# Side-chain replacements in a minibinder against a TetR-family regulator

The target was a TetR-family transcriptional regulator from Bacillales, possibly a single domain of the full protein. Its site was a helical surface combining acidic, amide and aliphatic side chains. All structures and binding effects described here were predicted by computation, and none was measured.

Target sequence: MARSKEFEINDVLDKAIHLFWEQGYEKTSMQNLVEHMGIHKRSMYDTFGDKHSLYLKALERCVNTTEEKLLKKVEEAPTIKGAIRKLLESSLEYEDMERKGCLVVNCATELALRDDLASNQVKRNFESTQAILVDLIQNGQASGELSTHPDAKTLAMVIFNLWIGIRVQARVVTDYAELYAMIDGALELLE

Starting 65-residue binder: MTREEVLEFVEKVMKIGHELVEEIAEEIEENPEEFAGIFPETVRNDLFAYLLRFKWRAQAIAHQL

Here is the predicted structure of the unmutated complex.
């Protein structure tokens, strides 16, 4: 019962994610959403609430689906450097769509200063990513795979900011080879 | 405890932990009215991330033995 409704809800949310990712929050109207999502306006309000509520649900779904895939890839990686590479490369994957960049990073720049609910979602995602990086780096330093200096928190902060920067650059560069080369370089510095 | 014994313990915990994460997440997802507003939609991933962080921290301790 609830699962079949969630399946239809998630399909509609995925369409909203794409439009918000492409146009941003402010430039996307409810009429744009109704037309793009292919549901009646009343159904949209009844299911999701206003544009703001829909955006928060879309943001949460986007984070949740991409994070689930990322966590599995990070766990499966045979080395700590490999796990960090998977984390950095996550925003450069083209497998399921034209996901150039990151809705969360876009949200941080568009809404975070004036929207506490959106800001909280961004902060949670950023803090989670940083915590993962610290623990991965500490593991690699303890095993001898990674150099023991600088300390793991400093390295995690550097890598995290690269993670953000790649997601921003992914929206504007046309040749990702330079981004992959930057990731290669960053990983060499961890040695 | 030896490094190898700690690493084997961690693998055992991870197997149980993955099963637990799945059962908790399924219970929440299959009962949305009961859990409405209590847990975020990210709860499955949050639990999984905590489990992975345990793994990496415990392995780091083992490597120092």
């Amino acid at each position: 019962m609830a699962r079949s409704k969630e399946f239809e809800i998630n399909d509609v949310l995925d369409k909203a994610i794409h439009l918000f990712w492409e146009q941003g929050y402010e430039k996307t109207s409810m009429q744009n959403l109704v037309e793009h999502m292919g549901i009646h306006k009343r159904s949209m309000y009844d299911t999701f609430g206003d544009k703001h509520s829909l955006y928060l649900k879309a943001l949460e779904r986007c984070v949740n689906t991409t994070e689930e895939k990322l966590l599995k890839k990070v766990e499966e990686a045979p080395t700590i450097k490999g796990a960090i590479r998977k984390l950095l490369e996550s925003s450069l994957e083209y497998e399921d769509m034209e996901r150039k960049g990151c809705l969360v990073v876009n949200c941080a720049t568009e809404l975070a200063l004036r929207d506490d609910l959106a800001s909280n979602q961004v902060k949670r995602n950023f803090e989670s990513t940083q915590a993962i990086l610290v623990d991965l780096i500490q593991n690699g330093q303890a095993s001898g795979e990674l150099s023991t200096h600088p300390d793991a928190k400093t390295l995690a902060m550097v890598i995290f900011n690269l993670w953000i920067g790649i997601r921003v650059q992914a929206r504007v560069v046309t040749d990702y080879a330079e981004l992959y080369a930057m990731i290669d370089g960053a990983l060499e510095l961890l040695e | 405890m030896t490094r190898e014994e700690v690493l084997e313990f961690v693998e055992k915990v991870m197997k149980i932990g993955h099963e637990l994460v799945e059962e908790i997440a399924e219970e929440i997802e299959e009962n949305p009215e009961e859990f409405a507003g209590i847990f975020p939609e990210t709860v499955r991933n949050d639990l999984f991330a905590y489990l992975l962080r345990f793994k990496w921290r415990a392995q780091a301790i083992a490597h120092q033995l």

The binder initially engaged the site mainly through its second helix. Each variant was compared with the parent sequence, meaning the best design up to that point, and every replacement was made in the binder.

## F48V and Q59L

In the second helix, F48 packed against target L71, K72 and E75, and Q59 hydrogen-bonded to target N139. With F48V and Q59L, predicted affinity was essentially unchanged, and the parent sequence was kept. Valine held only the L71 contact, while leucine grazed N139. Binder contacts around target E60 and N64 also rearranged, which may have offset these losses.

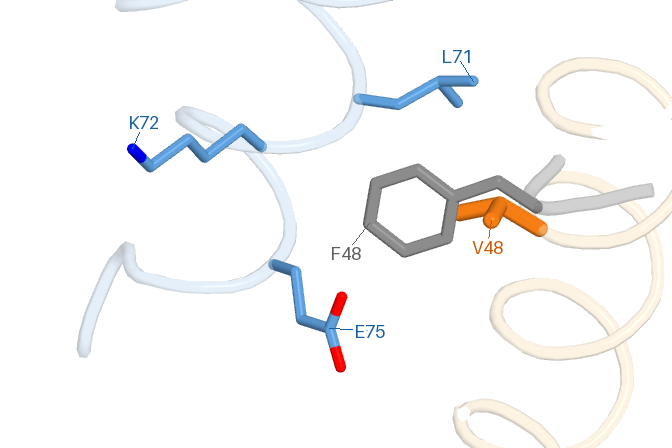
Replacement F48V beside target L71, K72 and E75, with the old side chain gray, the new one orange and target residues blue. Each close-up shows one of several predicted models, with close polar atoms joined by dashes; some don't hold up in repeat predictions, and the text doesn't count them.

## E41Q and R53I

Binder E41 lay against target E60, its backbone hydrogen-bonding to E60 and N64. Further along the helix, R53 packed on target A131 and formed a salt bridge with D135. Together, E41Q and R53I were predicted to impair binding and were discarded. No reliable binding geometry emerged. Isoleucine cannot form a salt bridge, a plausible cause, although this pair did not separate the two effects.

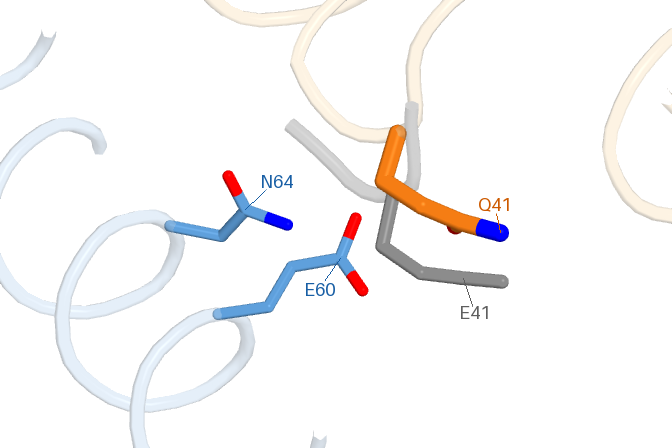
Replacement E41Q with target E60 and N64.

## F39D and W56F

The binder's loop residue F39 had no consistent target contact. W56 packed against target V74, I132, D135 and L136, with a backbone hydrogen bond to N139. The variant carrying F39D and W56F ranked higher and became the parent sequence.

Aspartate hydrogen-bonded to target N64 and lay against E60 despite their like charges. Binder T42 also bonded to N64, while E41 lost its backbone bonds and sat near target E68. Phenylalanine kept the tryptophan's contacts except I132. The reorganized polar contacts or the smaller ring could each have helped.

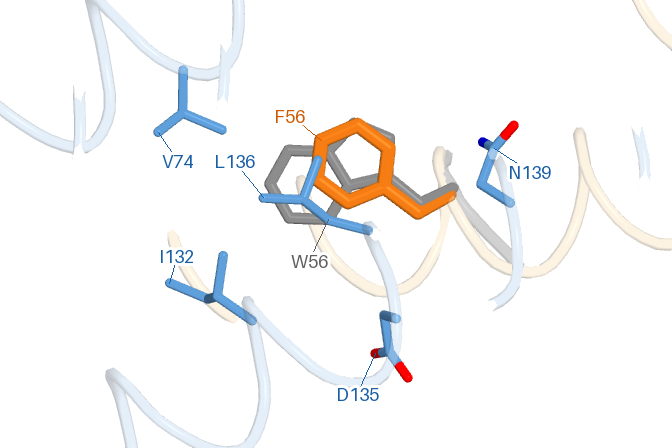
Replacement W56F among target V74, I132, D135, L136 and N139.

## E41V

Binder E41 now packed on target N64, close to the negative charge of E68. E41V left predicted affinity about the same and was not adopted. Valine preserved the packing and removed the like-charge pairing, suggesting that this repulsion had cost little.

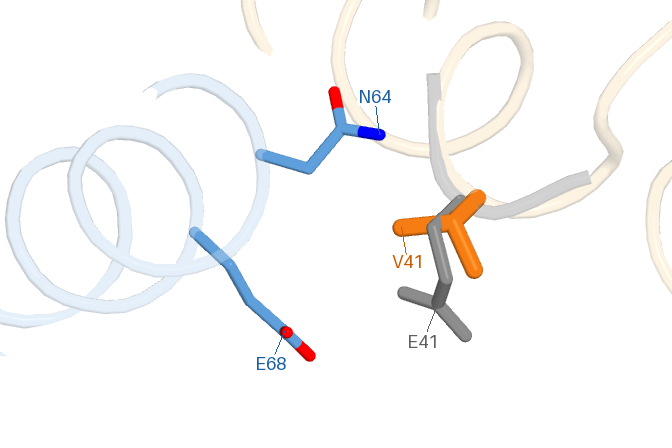
Replacement E41V near target N64 and E68.

## N45Q

Binder N45, in the second helix, hydrogen-bonded to the backbone of target N64 and packed against E67 and E68. Predicted affinity was far lower with N45Q, which was set aside. The complex could not be modelled with confidence. Glutamine offers the same amide on a longer chain, so the position may have lacked room for an extra methylene.

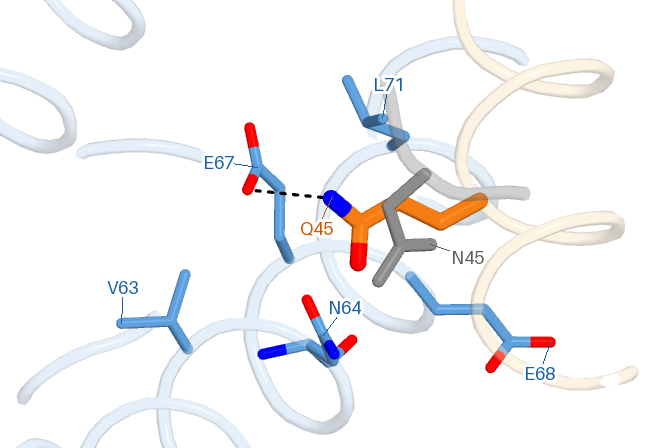
Replacement N45Q facing target N64, E67, E68 and L71.

## F48M and F56M

Binder F48 rested on target L71, K72 and E75, and F56 on V74, D135 and L136. Combining F48M and F56M gave a variant that ranked lower, so the parent sequence stood. M48 only brushed L71 and E75. M56 lost V74, added packing on N139 and kept the backbone bond. Two flexible chains may have packed less firmly than the rings, but neither could be blamed individually.

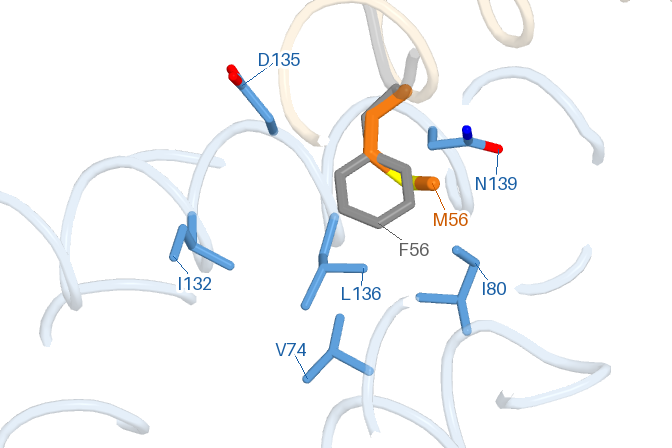
Replacement F56M among target V74, I132, D135, L136 and N139.

## F56L

F56 still contacted target V74, D135 and L136 and bonded through its backbone to N139. F56L alone was predicted to improve binding and was carried forward. Leucine packed on D135, L136 and N139 and retained the bond, while binder F48 lost its packing on target L71, K72 and E75. Methionine had touched the same residues, so the contacts alone did not explain the gain. Leucine's compact, branched shape may have fitted better.

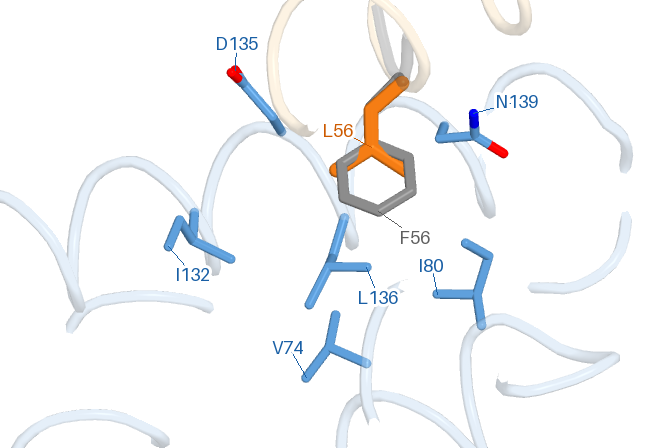
Replacement F56L with target V74, I132, D135, L136 and N139.

## M14L and A60E

M14, in the binder's first helix, made marginal contact with target E75. A60, in the second, lightly touched target Q138, N139 and A142. M14L with A60E ranked far lower and was dropped. No dependable docked structure was obtained. A new carboxylate near this acidic surface may have been unfavorable, though leucine could also have disturbed the binder's own packing.

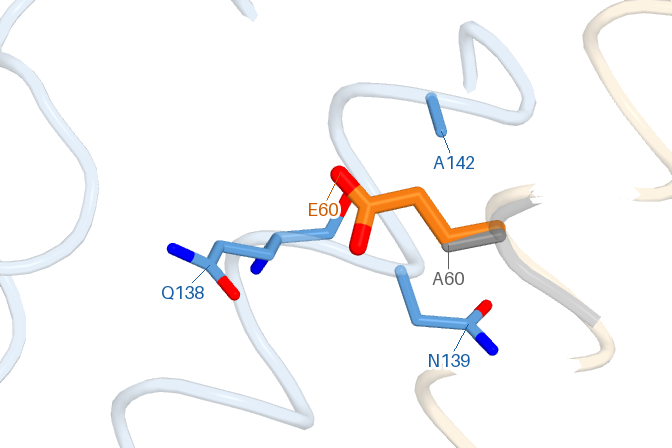
Replacement A60E, laid onto the earlier design's pose, near target Q138, N139 and A142.

## M14R and Q59N

Binder M14 only skimmed target E75, whereas Q59 hydrogen-bonded to target N139. The pair M14R and Q59N was predicted to impair binding severely and was not retained. Arginine gained a salt bridge with E75, and the shorter asparagine scarcely reached N139. Losing that hydrogen bond had been tolerated in the Q59L variant, so the interface contacts did not readily account for the decline.

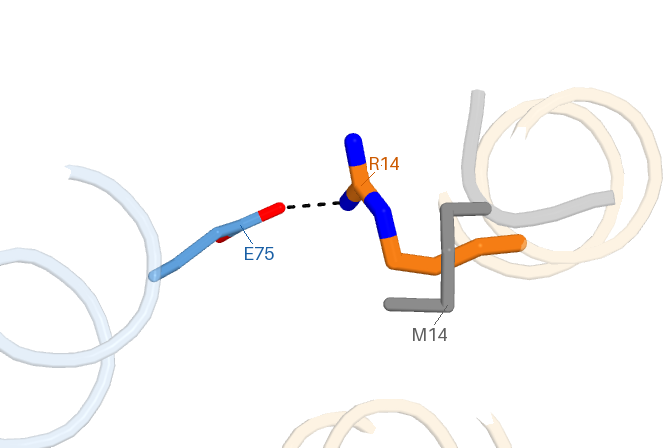
Replacement M14R beside target E75.

## R53K

Binder R53 packed on target A131, I132 and D135 and formed a salt bridge with the last. With R53K, predicted affinity was much lower, and arginine stayed. Lysine made only faint contact with D135, and binder L52 lost its packing on target V74. Positive charge was evidently insufficient: arginine's reach and flat guanidinium group probably allowed it to pack and pair at once.

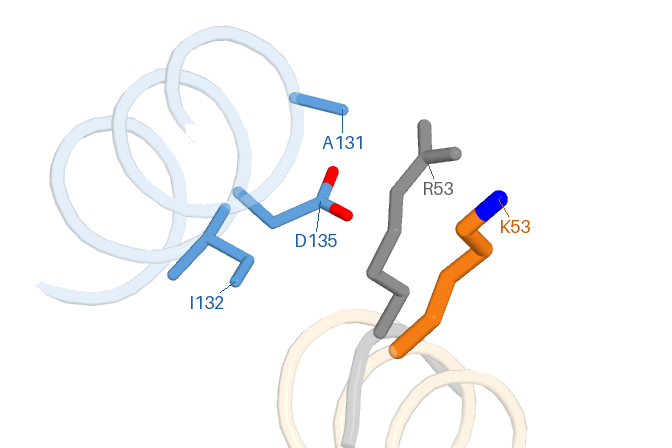
Replacement R53K facing target A131, I132 and D135.

## E41H and R53H

Binder E41 lay on target N64 near E68, and R53 spanned target A131, I132 and D135. The E41H and R53H variant ranked far below the parent sequence and was rejected. Its placement on the target was uncertain. Histidine is shorter than arginine and mostly uncharged, so the lysine result pointed to position 53, without excluding a contribution from E41H.

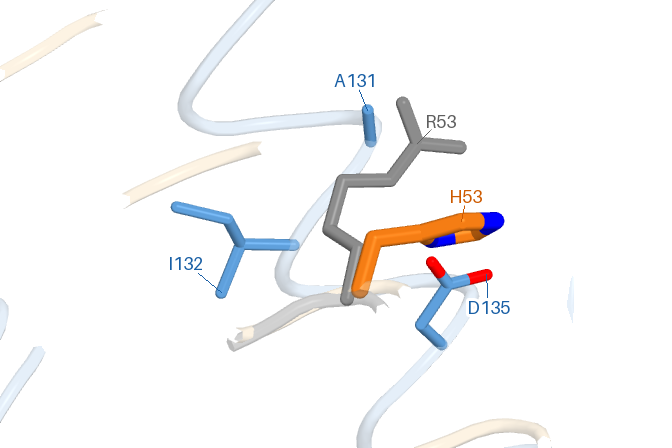
Replacement R53H, laid onto the earlier design's pose, with target A131, I132 and D135.

## N45V and F48L

Binder N45 bonded to the backbone of target N64 and packed on E67 and E68, while F48 by now hardly touched target L71. Predicted affinity was higher with N45V and F48L, and both entered the parent sequence.

Valine packed on N64 and E67 without the hydrogen bond, leucine remained marginal at L71, and binder R44 gained a salt bridge with target E68. Alongside N45Q, this suggested that compactness mattered more than an amide at position 45, although neither new replacement was tested alone.

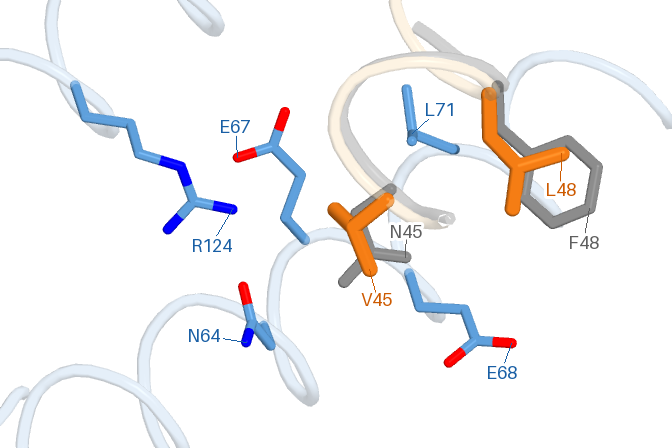
Replacements N45V and F48L with target N64, E67, E68, L71 and R124.

## A49D and A60R

Binder A49 packed against target L71, and A60 lay at the fringe of target Q138, N139 and A142. Introducing A49D and A60R was predicted to impair binding greatly, and both alanines were kept.

Arginine formed a salt bridge with D135, hydrogen-bonded to Q138 and N139, and packed on A142. Aspartate, however, traded the L71 contact for proximity to the like-charged target E67. Among other shifts, binder D46 lost its salt bridge with target R124, and R53 its packing on A131. The misplaced acid may have outweighed the added contacts, though arginine could also have been disruptive.

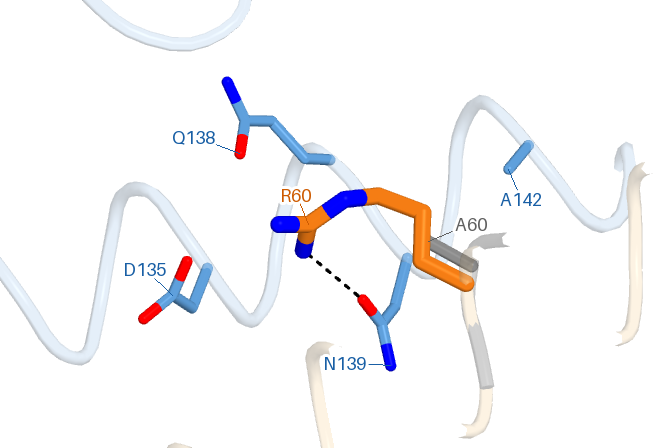
Replacement A60R near target D135, Q138, N139 and A142.

## E41Q

Binder E41 remained on target N64, close to E68. E41Q by itself ranked about level with the parent sequence and was not taken up. Glutamine kept the packing and hydrogen-bonded to E68, while binder D39 lost its packing on target E60. As with valine, removing the charge seemed to matter little. This further implicated R53I in the earlier pair, albeit in a different background.

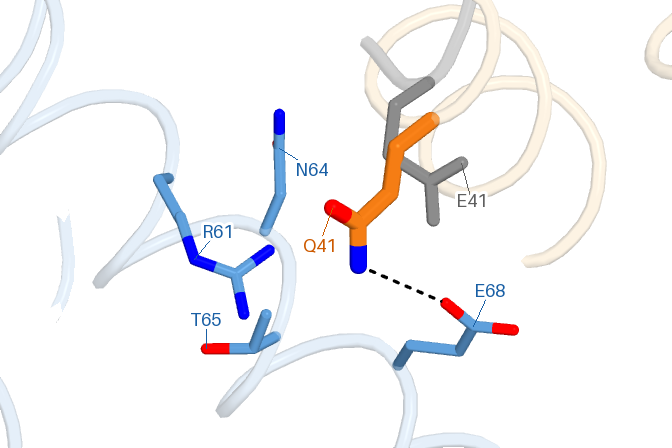
Replacement E41Q beside target N64 and E68.

## K55G and Q64Y

Binder K55 made slight contact with target E75, as did the near-terminal Q64 with target A142. K55G with Q64Y lowered predicted affinity, leaving the parent sequence unchanged. Tyrosine packed on A142, but glycine had no persistent target contact. Glycine tends to destabilize helices, which may have outweighed any benefit from the ring.

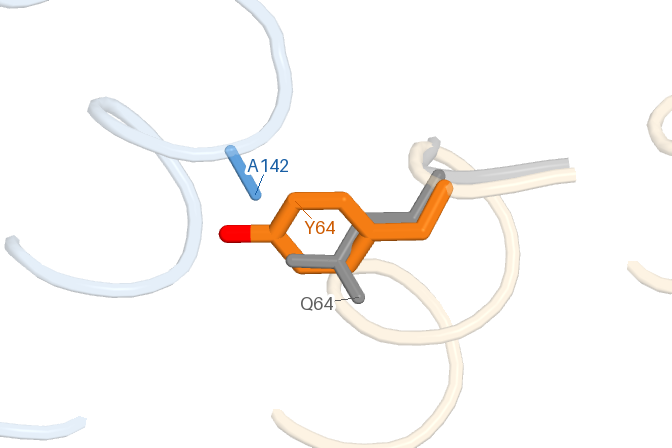
Replacement Q64Y next to target A142.

## What the predictions favored at this site

The best design was the N45V and F48L variant, which also carried F39D and W56L relative to the start. It ranked far higher than the starting binder, and its interface was predicted with confidence.

Final binder: MTREEVLEFVEKVMKIGHELVEEIAEEIEENPEEFAGIDPETVRVDLLAYLLRFKLRAQAIAHQL

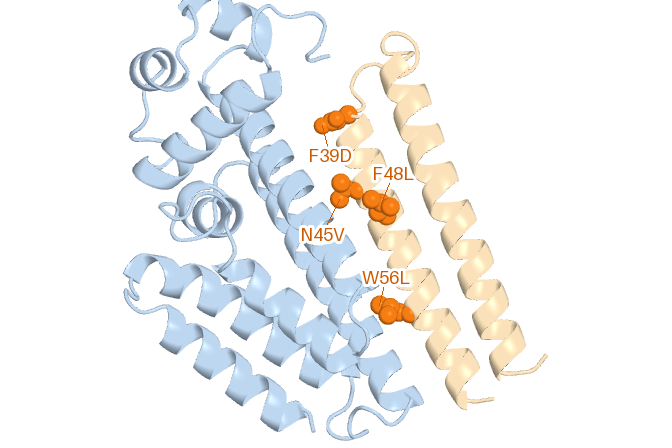
The whole final complex, with the target pale blue, the binder pale orange and side chains that differ from the start as orange spheres.

The predictions favored a helix presenting arginine at binder position 53, packed on target A131 and I132 and paired with D135. Leucine was preferred at 56, against target D135, L136 and N139. Compact residues suited 45, where valine met target N64 and E67, and apparently 49, where alanine met L71. Binder positions 41 and 48 appeared more permissive.

Several supporting contacts were never varied. Binder R44, D46 and R57 formed salt bridges with target E68, R124 and D135, respectively. Binder H18 hydrogen-bonded to target E75, and T42 to E60 and N64. Binder L52 packed on target V74 and E75, and H63 on A142 and S143.

The predictions argued most clearly against lysine at 53 and glutamine at 45. On the weaker evidence of paired replacements, they also disfavored other substitutes for R53, acids at 49 or 60, glycine at 55 and changes to M14. An added salt bridge or hydrogen bond did not in itself ensure higher predicted affinity.